# A helical minibinder on a TetR family C-terminal domain

The surface covered by the binder is mostly helical. At one end the target offers a patch of proline, alanine, valine and aromatic side chains, which receives the binder's first helix. Further along, a stretch of leucines, valines and alanines, bordered by charged residues, lies under the binder's second and fifth helices. The target is the C-terminal domain of a Streptomyces TetR family transcriptional regulator, and the minibinder has 76 residues.

Target sequence: MRGCPFLDAAAEYPDPDSAVHSCARDRKLLMLRLVTDLVTELGCREPAALAEQLVTLADGAAARARVLDDPEYGRHARAAAEILLDHARTGTG

Starting binder sequence: DDEEDYLAFFSGDPEAYEKIFRRLARAFRDADSEDEVVRVHDEILSEVGGEDAALSQFVSDLRMWRIIMSIIRRIP

Predicted structure:
């Protein structure tokens, strides 16, 4: 398998009650929880929202890397993530 | 069939994913150089490589791990 197999699996099995879709959903929720734990250690104001934004960037990078045949597309997601993280550190006064 | 292949691929233990995530996160936090980050990442990928294809895919996704490393570098 190449790209993001969990995104591929959910697209091929769109019924949310199917075993394949459910596994893909559970894996994405696990990753979100783990990223949220790390972001919470930063001490920023809204760690849950930031974590959602970061996983969205990663998933978007995976989709675009596959469609555009550019395995280094993650560089753009990382650049955006750095901006979000720097803003979160300096946001609230 | 495709469903059976996906289910075999996804059958990994969620606790194994959490354990390896935390191991990588700590290793990235402790690393003193980019060379050490690459070495530790490669080492962990080699350990999981042939035993669990889904876990191996999880560890090899550098798009996600580059973002996670950016988070880790900012934790006090």
């Amino acid at each position: 398998m190449r790209g993001c197999p969990f995104l591929d699996a959910a697209a091929e099995y769109p019924d949310p009650d199917s075993a394949v879709h459910s596994c893909a959903r559970d894996r994405k929720l696990l990753m979100l929880r783990l990223v949220t734990d790390l972001v919470t250690e930063l001490g920023c104001r809204e760690p849950a929202a930031l974590a959602e934004q970061l996983v969205t960037l990663a998933d978007g990078a995976a989709a675009r890397a596959r469609v555009l045949d550019d395995p280094e597309y993650g560089r753009h997601a990382r650049a955006a993530a750095e901006i979000l993280l720097d803003h979160a550190r300096t946001g609230t006064g | 069939d495709d469903e059976e292949d996906y289910l075999a691929f996804f059958s990994g233990d969620p606790e194994a994913y959490e354990k390896i995530f935390r191991r990588l996160a700590r290793a990235f936090r402790d690393a003193d150089s980019e060379d050490e980050v690459v070495r530790v990442h490669d080492e962990i990928l080699s350990e999981v490589g042939g035993e669990d294809a889904a876990l191996s895919q999880f560890v090899s996704d550098l798009r996600m791990w580059r973002i996670i490393m950016s988070i880790i570098r900012r934790i006090p």

All structures and binding outcomes here are computed, not measured. Each candidate is made from the working design, the best so far, and compared with it. Edits always refer to the binder.

## Helix 5 and the aromatic residues of helix 1

The first candidate carries R63P. Binder Arg63, near the start of helix 5, rests against the target's Ala61 and Ala62. Predicted binding is stronger, and the edit enters the working design. Proline keeps the contact with Ala61 and picks up target Gly74. The arginine had no salt bridge to the target to lose, and a compact ring probably suits both these small neighbours and the first turn of a helix, where proline is readily accommodated.

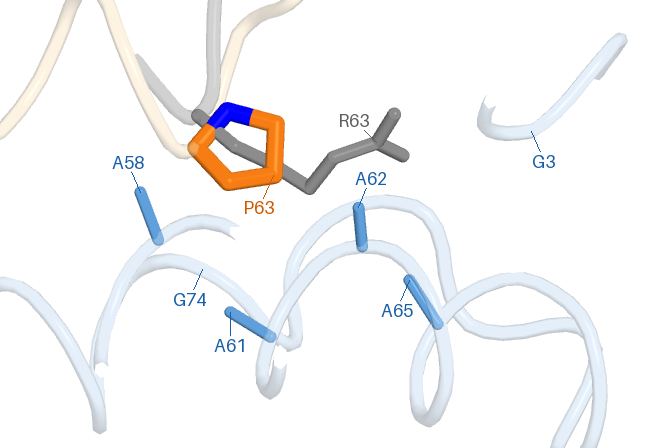
R63P near target Ala61, Ala62 and Gly74, with the old side chain in gray, the new one in orange and target residues in blue. Throughout, dashed lines are the polar contacts of just the one model drawn; the description keeps to bonds found in a majority of the models.

Y6F removes the hydroxyl from binder Tyr6, which hydrogen bonds to target Glu12 and lies against Ala9, Tyr13 and Val20. Predicted binding is essentially unchanged, so tyrosine stays. Phenylalanine loses Glu12 but holds the other three target residues, suggesting that the hydrogen bond adds little to what the ring provides.

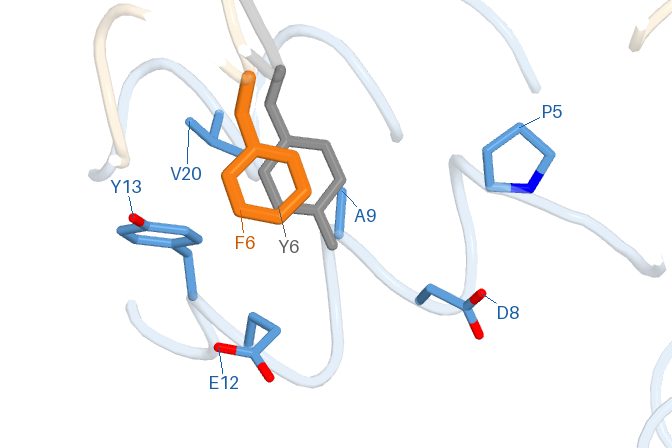
Y6F beside target Ala9, Glu12, Tyr13 and Val20.

In I67Y, a larger residue replaces binder Ile67, which sits among target Leu54, Leu57, Ala58, Ala77 and Ala81. This candidate is level with the working design in predicted binding and is not adopted. Tyrosine gives up Leu57, reaches target Arg78 and hydrogen bonds to the backbone of Leu54. The alanine-lined site apparently has room for a ring, with gains and losses roughly cancelling.

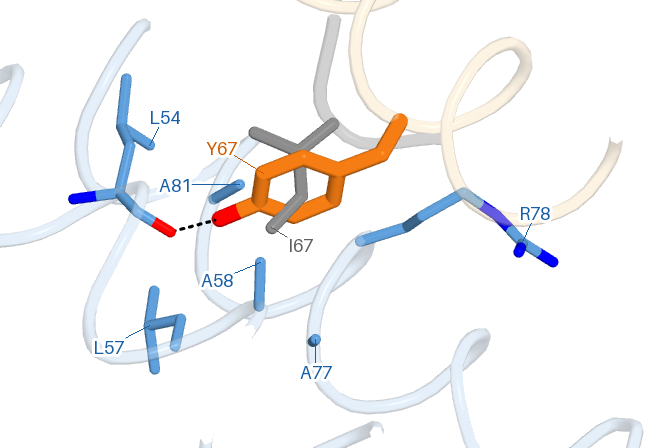
I67Y among target Leu54, Leu57, Ala58, Ala77, Arg78 and Ala81.

One turn further on, S70A removes a hydroxyl that hydrogen bonds to the target's Arg78 and Glu82. The result is stronger predicted binding, and Ala70 is carried forward. It simply rests against Arg78. Alanine favors helix more than serine does, and the lost bonds may have been worth little, since both charged partners can interact with water instead.

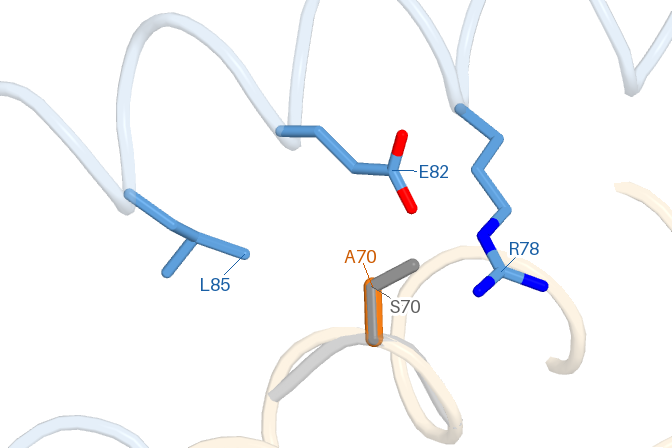
S70A next to target Arg78 and Glu82.

The next candidate combines F10V and P63M. Binder Phe10 spans target Pro5, Phe6, Ala9, Cys23, Ala24 and Arg27, while binder Pro63 now touches target Ala58, Ala61, Ala62 and Gly74. Predicted binding is much weaker, and both edits are dropped. Valine reaches only Phe6 and Cys23, whereas methionine loses Ala58 but extends to target Ala65 and Pro71. The shrunken contact at position 10 is a plausible cause, although removing the proline may also contribute.

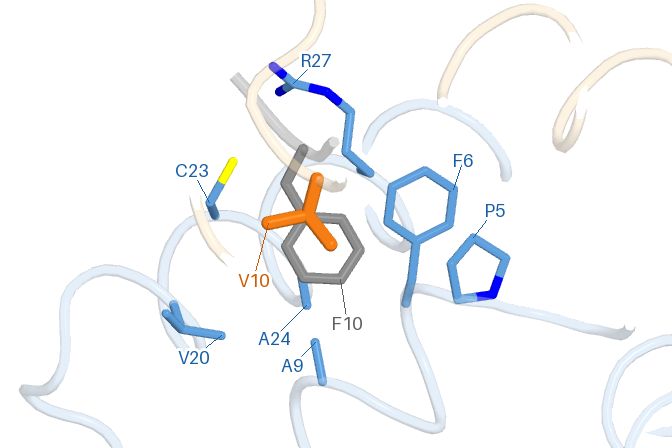
F10V with target Pro5, Phe6, Ala9, Cys23, Ala24 and Arg27.

## The charged rim and the length of helix 1

E34Y replaces binder Glu34, a helix 3 residue that forms a salt bridge with target Arg78. Predicted binding weakens, and glutamate is retained. The tyrosine finds no lasting contact with the target, so the likely cost is a charge pair lost with nothing in its place.

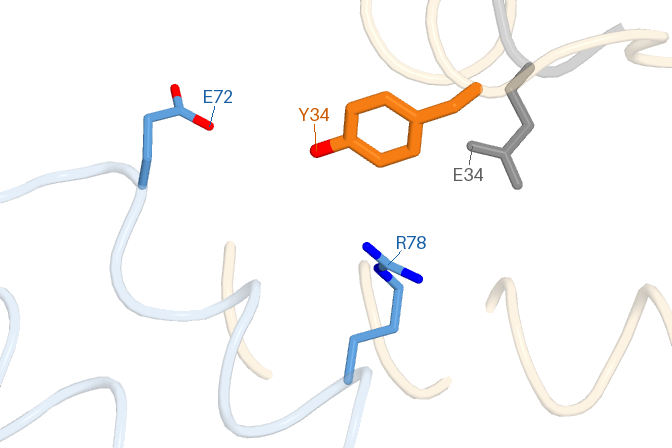
E34Y near target Glu72 and Arg78.

Binder Ser11, in the loop after helix 1, only grazes target Cys23, and S11T gives it an extra methyl group. The candidate is predicted to bind more weakly and is set aside. Threonine brushes target Arg27, whose hydrogen bonds to the binder rearrange. Similar shifts occur in candidates that lose nothing, so the contacts do not clearly explain this result.

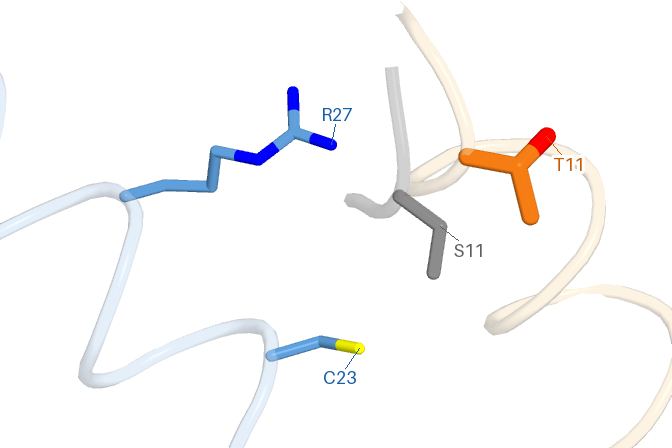
S11T beside target Cys23 and Arg27.

L7P alters binder Leu7, which lies within helix 1 against target Ala19 and Val20. Predicted binding falls sharply, so leucine remains. Proline makes no persistent target contact, and binder Glu3 also loses its hold on target Tyr13 and Val20. Unlike position 63, this site is well inside a helix, where proline's lack of an amide hydrogen probably distorts the backbone, compounding the loss of hydrophobic contact.

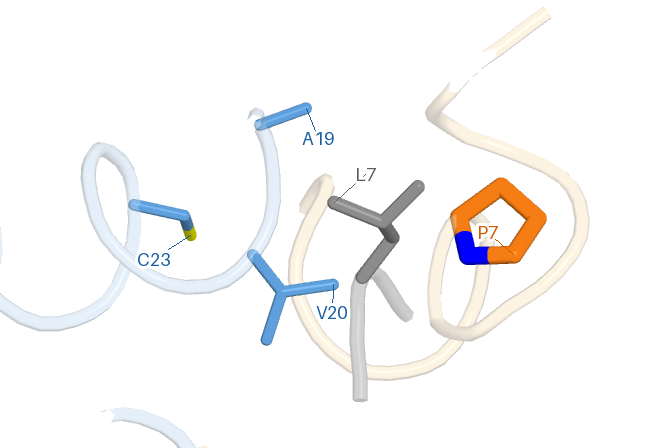
L7P facing target Ala19, Val20 and Cys23.

E3L and E34D are made together. Binder Glu3 touches target Tyr13 and Val20, with a backbone hydrogen bond to Tyr13, and binder Glu34 pairs with target Arg78. The pair gives far weaker predicted binding and is discarded. Leu3 keeps the Tyr13 interactions but loses Val20, and Asp34 makes no stable target contact. Aspartate, one carbon shorter, may be unable to reach the arginine, but the loss cannot be apportioned between the edits.

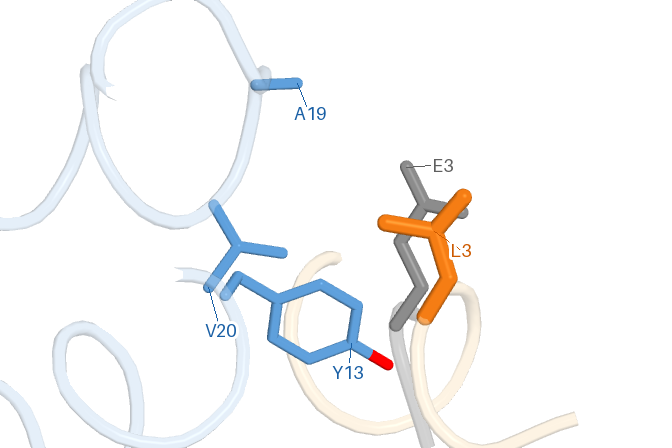
E3L with target Tyr13, Ala19 and Val20.

R74Q neutralizes binder Arg74 at the far end of helix 5. This arginine forms salt bridges with target Glu82 and Asp86 and leans on Leu85, but it also lies close to the positively charged Arg89. Little changes in predicted binding, and the working design stands. Glutamine keeps Leu85 and hydrogen bonds to Asp86 and Arg89. On this patch of mixed charge, relief from repulsion may offset the lost salt bridges.

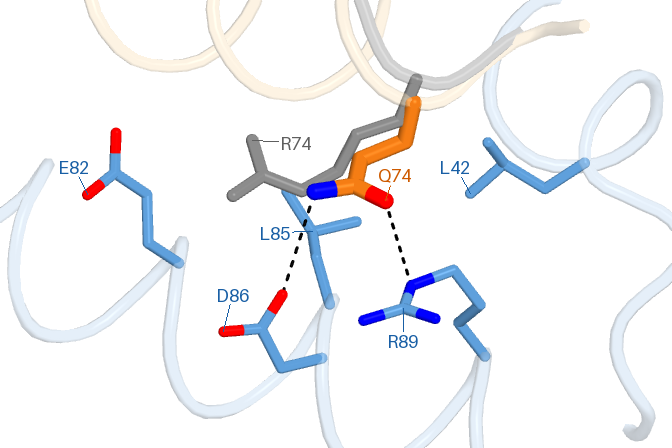
R74Q among target Glu82, Leu85, Asp86 and Arg89.

Another candidate shortens two side chains through E3D and Q57A. Binder Glu3 lies on target Tyr13 and Val20, and binder Gln57, in helix 4, hydrogen bonds to target Arg27. Weaker predicted binding follows, and neither edit is kept. Asp3 hydrogen bonds to Tyr13 but misses Val20, while Ala57 touches target Pro5. Arg27 loses its bonds to binder Gln57 and Tyr17, which may matter, though either edit could be responsible.

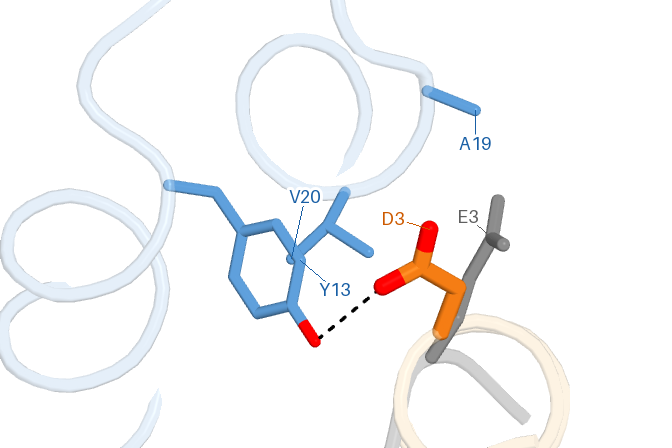
E3D near target Tyr13, Ala19 and Val20.

## The edges of helix 1

F9L is paired with G50K. Binder Phe9 touches target Pro5 and bonds through its backbone to Arg27, while binder Gly50, in helix 3, has no regular target contact. Predicted binding becomes stronger, and both edits join the working design. Leu9 only skims Pro5 and Lys50 makes no steady contact, although binder Phe58 now meets target Arg27. These contacts offer no clear explanation. Replacing a flexible glycine might steady the helix, but neither edit is tested alone.

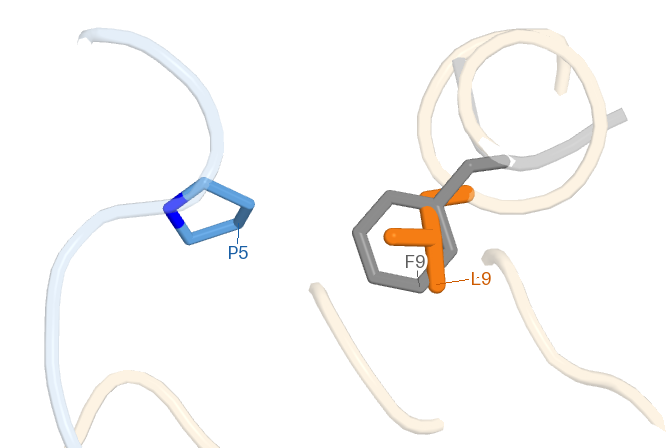
F9L beside target Pro5.

E3P returns to binder Glu3 and its contacts with target Tyr13 and Val20. Predicted binding holds about steady, and the edit is not taken up. Proline touches only Tyr13, while binder Asp1 gains backbone hydrogen bonds to target Glu12 and Tyr13. These may compensate, and proline is probably easier to accept near the start of the helix than at position 7. Glutamate itself thus appears dispensable.

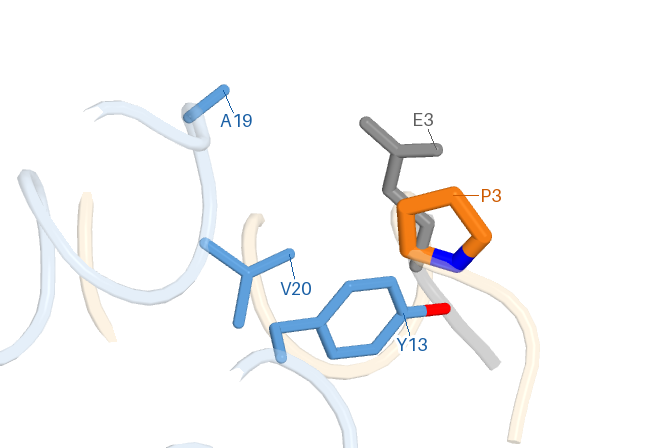
E3P with target Tyr13, Ala19 and Val20.

## The patch under position 10 and the leucine-rich helix

F10I and I75M alter opposite ends of the interface. Binder Phe10 covers target Pro5, Phe6, Ala9, Cys23 and Ala24, and binder Ile75, just past helix 5, touches target Glu41 and Leu42. Together they weaken predicted binding and are left behind. Ile10 loses Ala9, and Met75 exchanges Leu42 for target Leu38. The smaller side chain at position 10 is a reasonable suspect, but this pair alone cannot establish that.

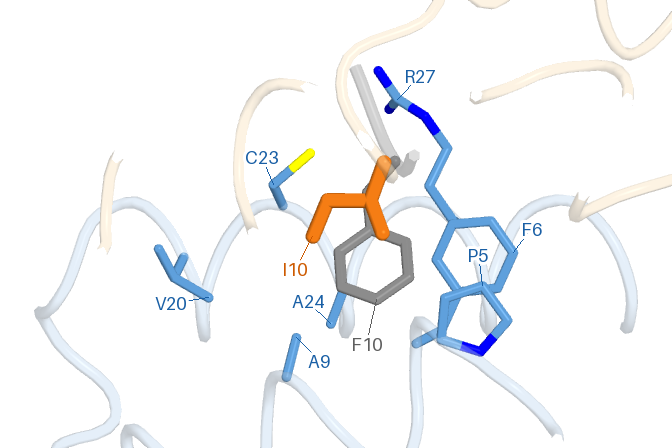
F10I against target Pro5, Phe6, Ala9, Cys23 and Ala24.

I75M is next combined with Y17L. Binder Tyr17, in helix 2, lies along target Arg27 and Leu30, and Ile75 contacts target Glu41 and Leu42. There is no appreciable change in predicted binding, nor any to the working design. Leu17 keeps both partners, and Met75 again moves toward Leu38. Each replacement seems to supply comparable nonpolar contact, though opposing effects could be hidden.

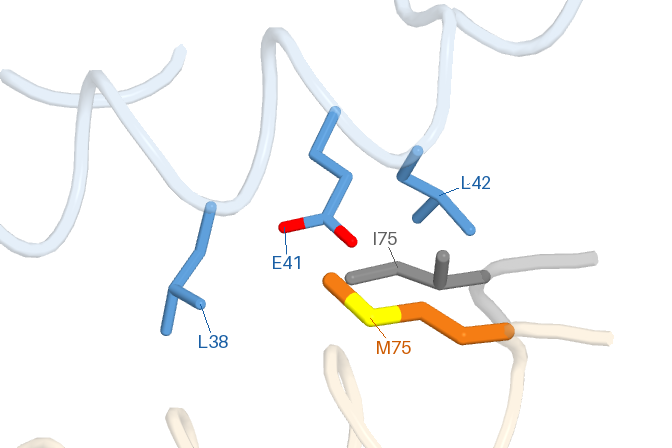
I75M near target Leu38, Glu41 and Leu42.

F10I on its own removes the ring that spans target Pro5, Phe6, Ala9, Cys23 and Ala24. Predicted binding is weaker, so Phe10 stays. Isoleucine here reaches only Phe6 and Cys23, and binder Tyr6 and Gln57 also lose contacts. Hydrophobicity alone seems insufficient: a side chain that branches close to the backbone probably cannot cover this patch as a broad ring does.

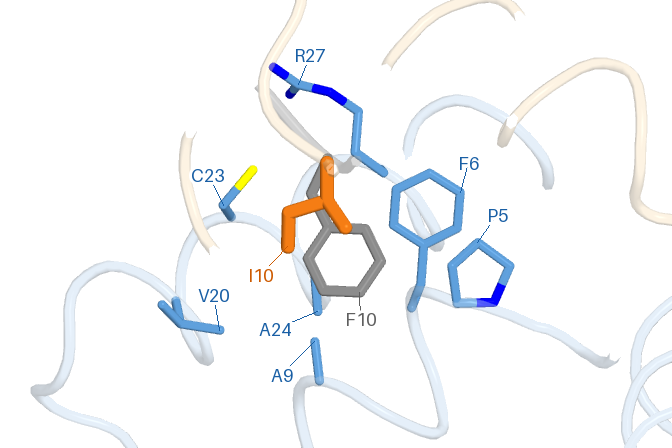
F10I with target Pro5, Phe6, Ala9, Cys23 and Ala24.

I75M is also made singly, replacing the isoleucine that meets target Glu41 and Leu42. It leaves predicted binding much as it was and is not retained. Methionine touches Leu38 and Glu41, while binder Arg74 takes over the contact with Leu42. This edge appears to accept either shape, which points to F10I as the cause of the loss when the two were combined.

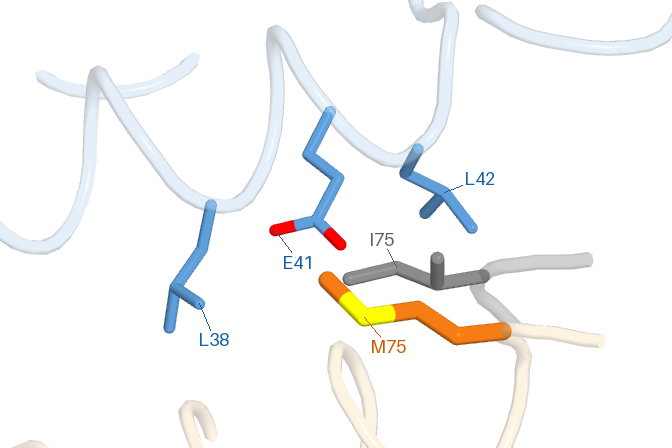
I75M beside target Leu38, Glu41 and Leu42.

Y17L alone takes the binder's ring away from target Arg27 and Leu30. Predicted binding is comparable, and the working design keeps tyrosine. Leucine contacts the same two residues, suggesting that a nonpolar surface against Leu30 and the arginine's aliphatic stem is enough.

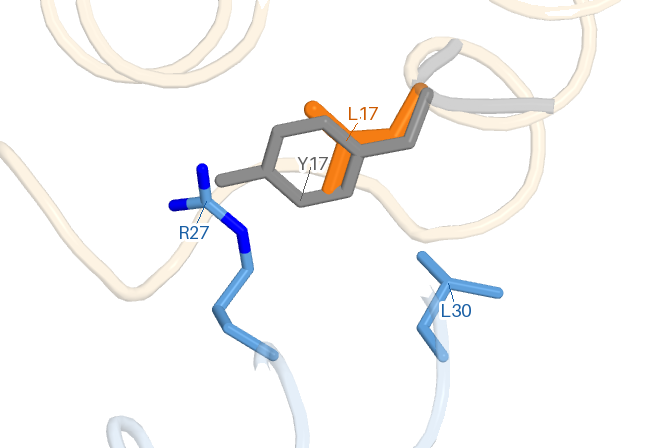
Y17L alongside target Arg27 and Leu30.

F10I is then joined by Q57N. Binder Phe10 occupies the patch between target Pro5 and Ala24, and binder Gln57 touches target Phe6 and hydrogen bonds to Arg27. The combination is weaker in predicted binding and is rejected. Ile10 again misses target Ala9, despite a new backbone bond to Arg27, and Asn57 touches only Pro5. Because F10I carries a predicted cost by itself, no separate effect can be assigned to Q57N.

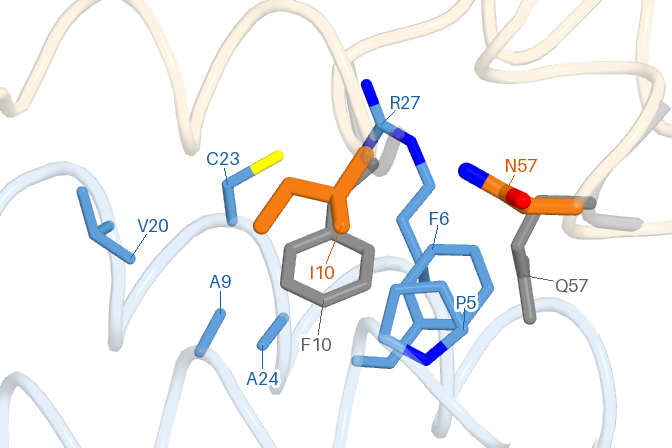
F10I and Q57N, with target Pro5, Phe6, Ala9, Cys23, Ala24 and Arg27.

## The complex as a whole

The best design carries R63P, S70A, F9L and G50K. Its predicted binding is far stronger than that of the starting design, and its interface is modelled with confidence.

Final binder sequence: DDEEDYLALFSGDPEAYEKIFRRLARAFRDADSEDEVVRVHDEILSEVGKEDAALSQFVSDLPMWRIIMAIIRRIP

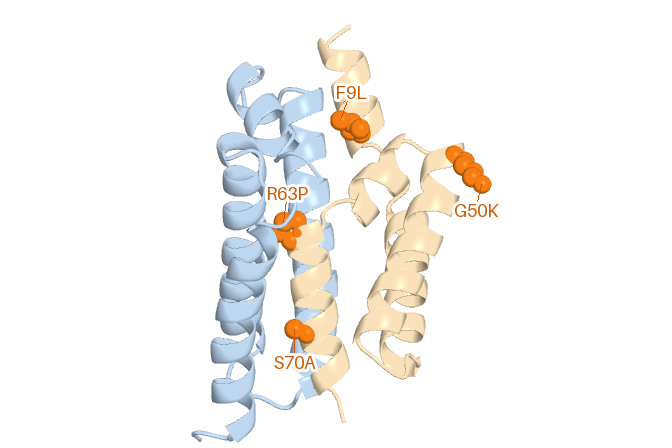
The whole final complex, with the target in pale blue, the binder in pale orange and side chains that differ from the start as orange spheres.

## What the target asks of a binder

The predictions favor an unbroken first helix, with leucine at binder position 7 against target Ala19 and Val20 and phenylalanine at 10 across the patch around Phe6 and Cys23. Either tyrosine or phenylalanine serves at 6. On helix 5 they favor proline at 63 and alanine at 70. Binder Ile67 and Ile71 cover the target's nonpolar surface around Leu54, and binder Phe21 and Met64 meet target Met31, though of these four only Ile67 is varied.

At the rim, the predictions favor glutamate at binder position 34, within reach of target Arg78. Leu9 and Lys50 are supported only as a pair. Some positions are permissive without offering a gain: 3 accepts proline, 17 leucine, 67 tyrosine, 74 glutamine and 75 methionine.

The changes to avoid, by these predictions, are proline at 7, smaller branched residues at 10, threonine at 11 and loss of the salt bridge at 34. Hydrogen bonds alone are a poor guide on this surface, since those of the binder's Tyr6 and Ser70 side chains can be removed without a predicted penalty.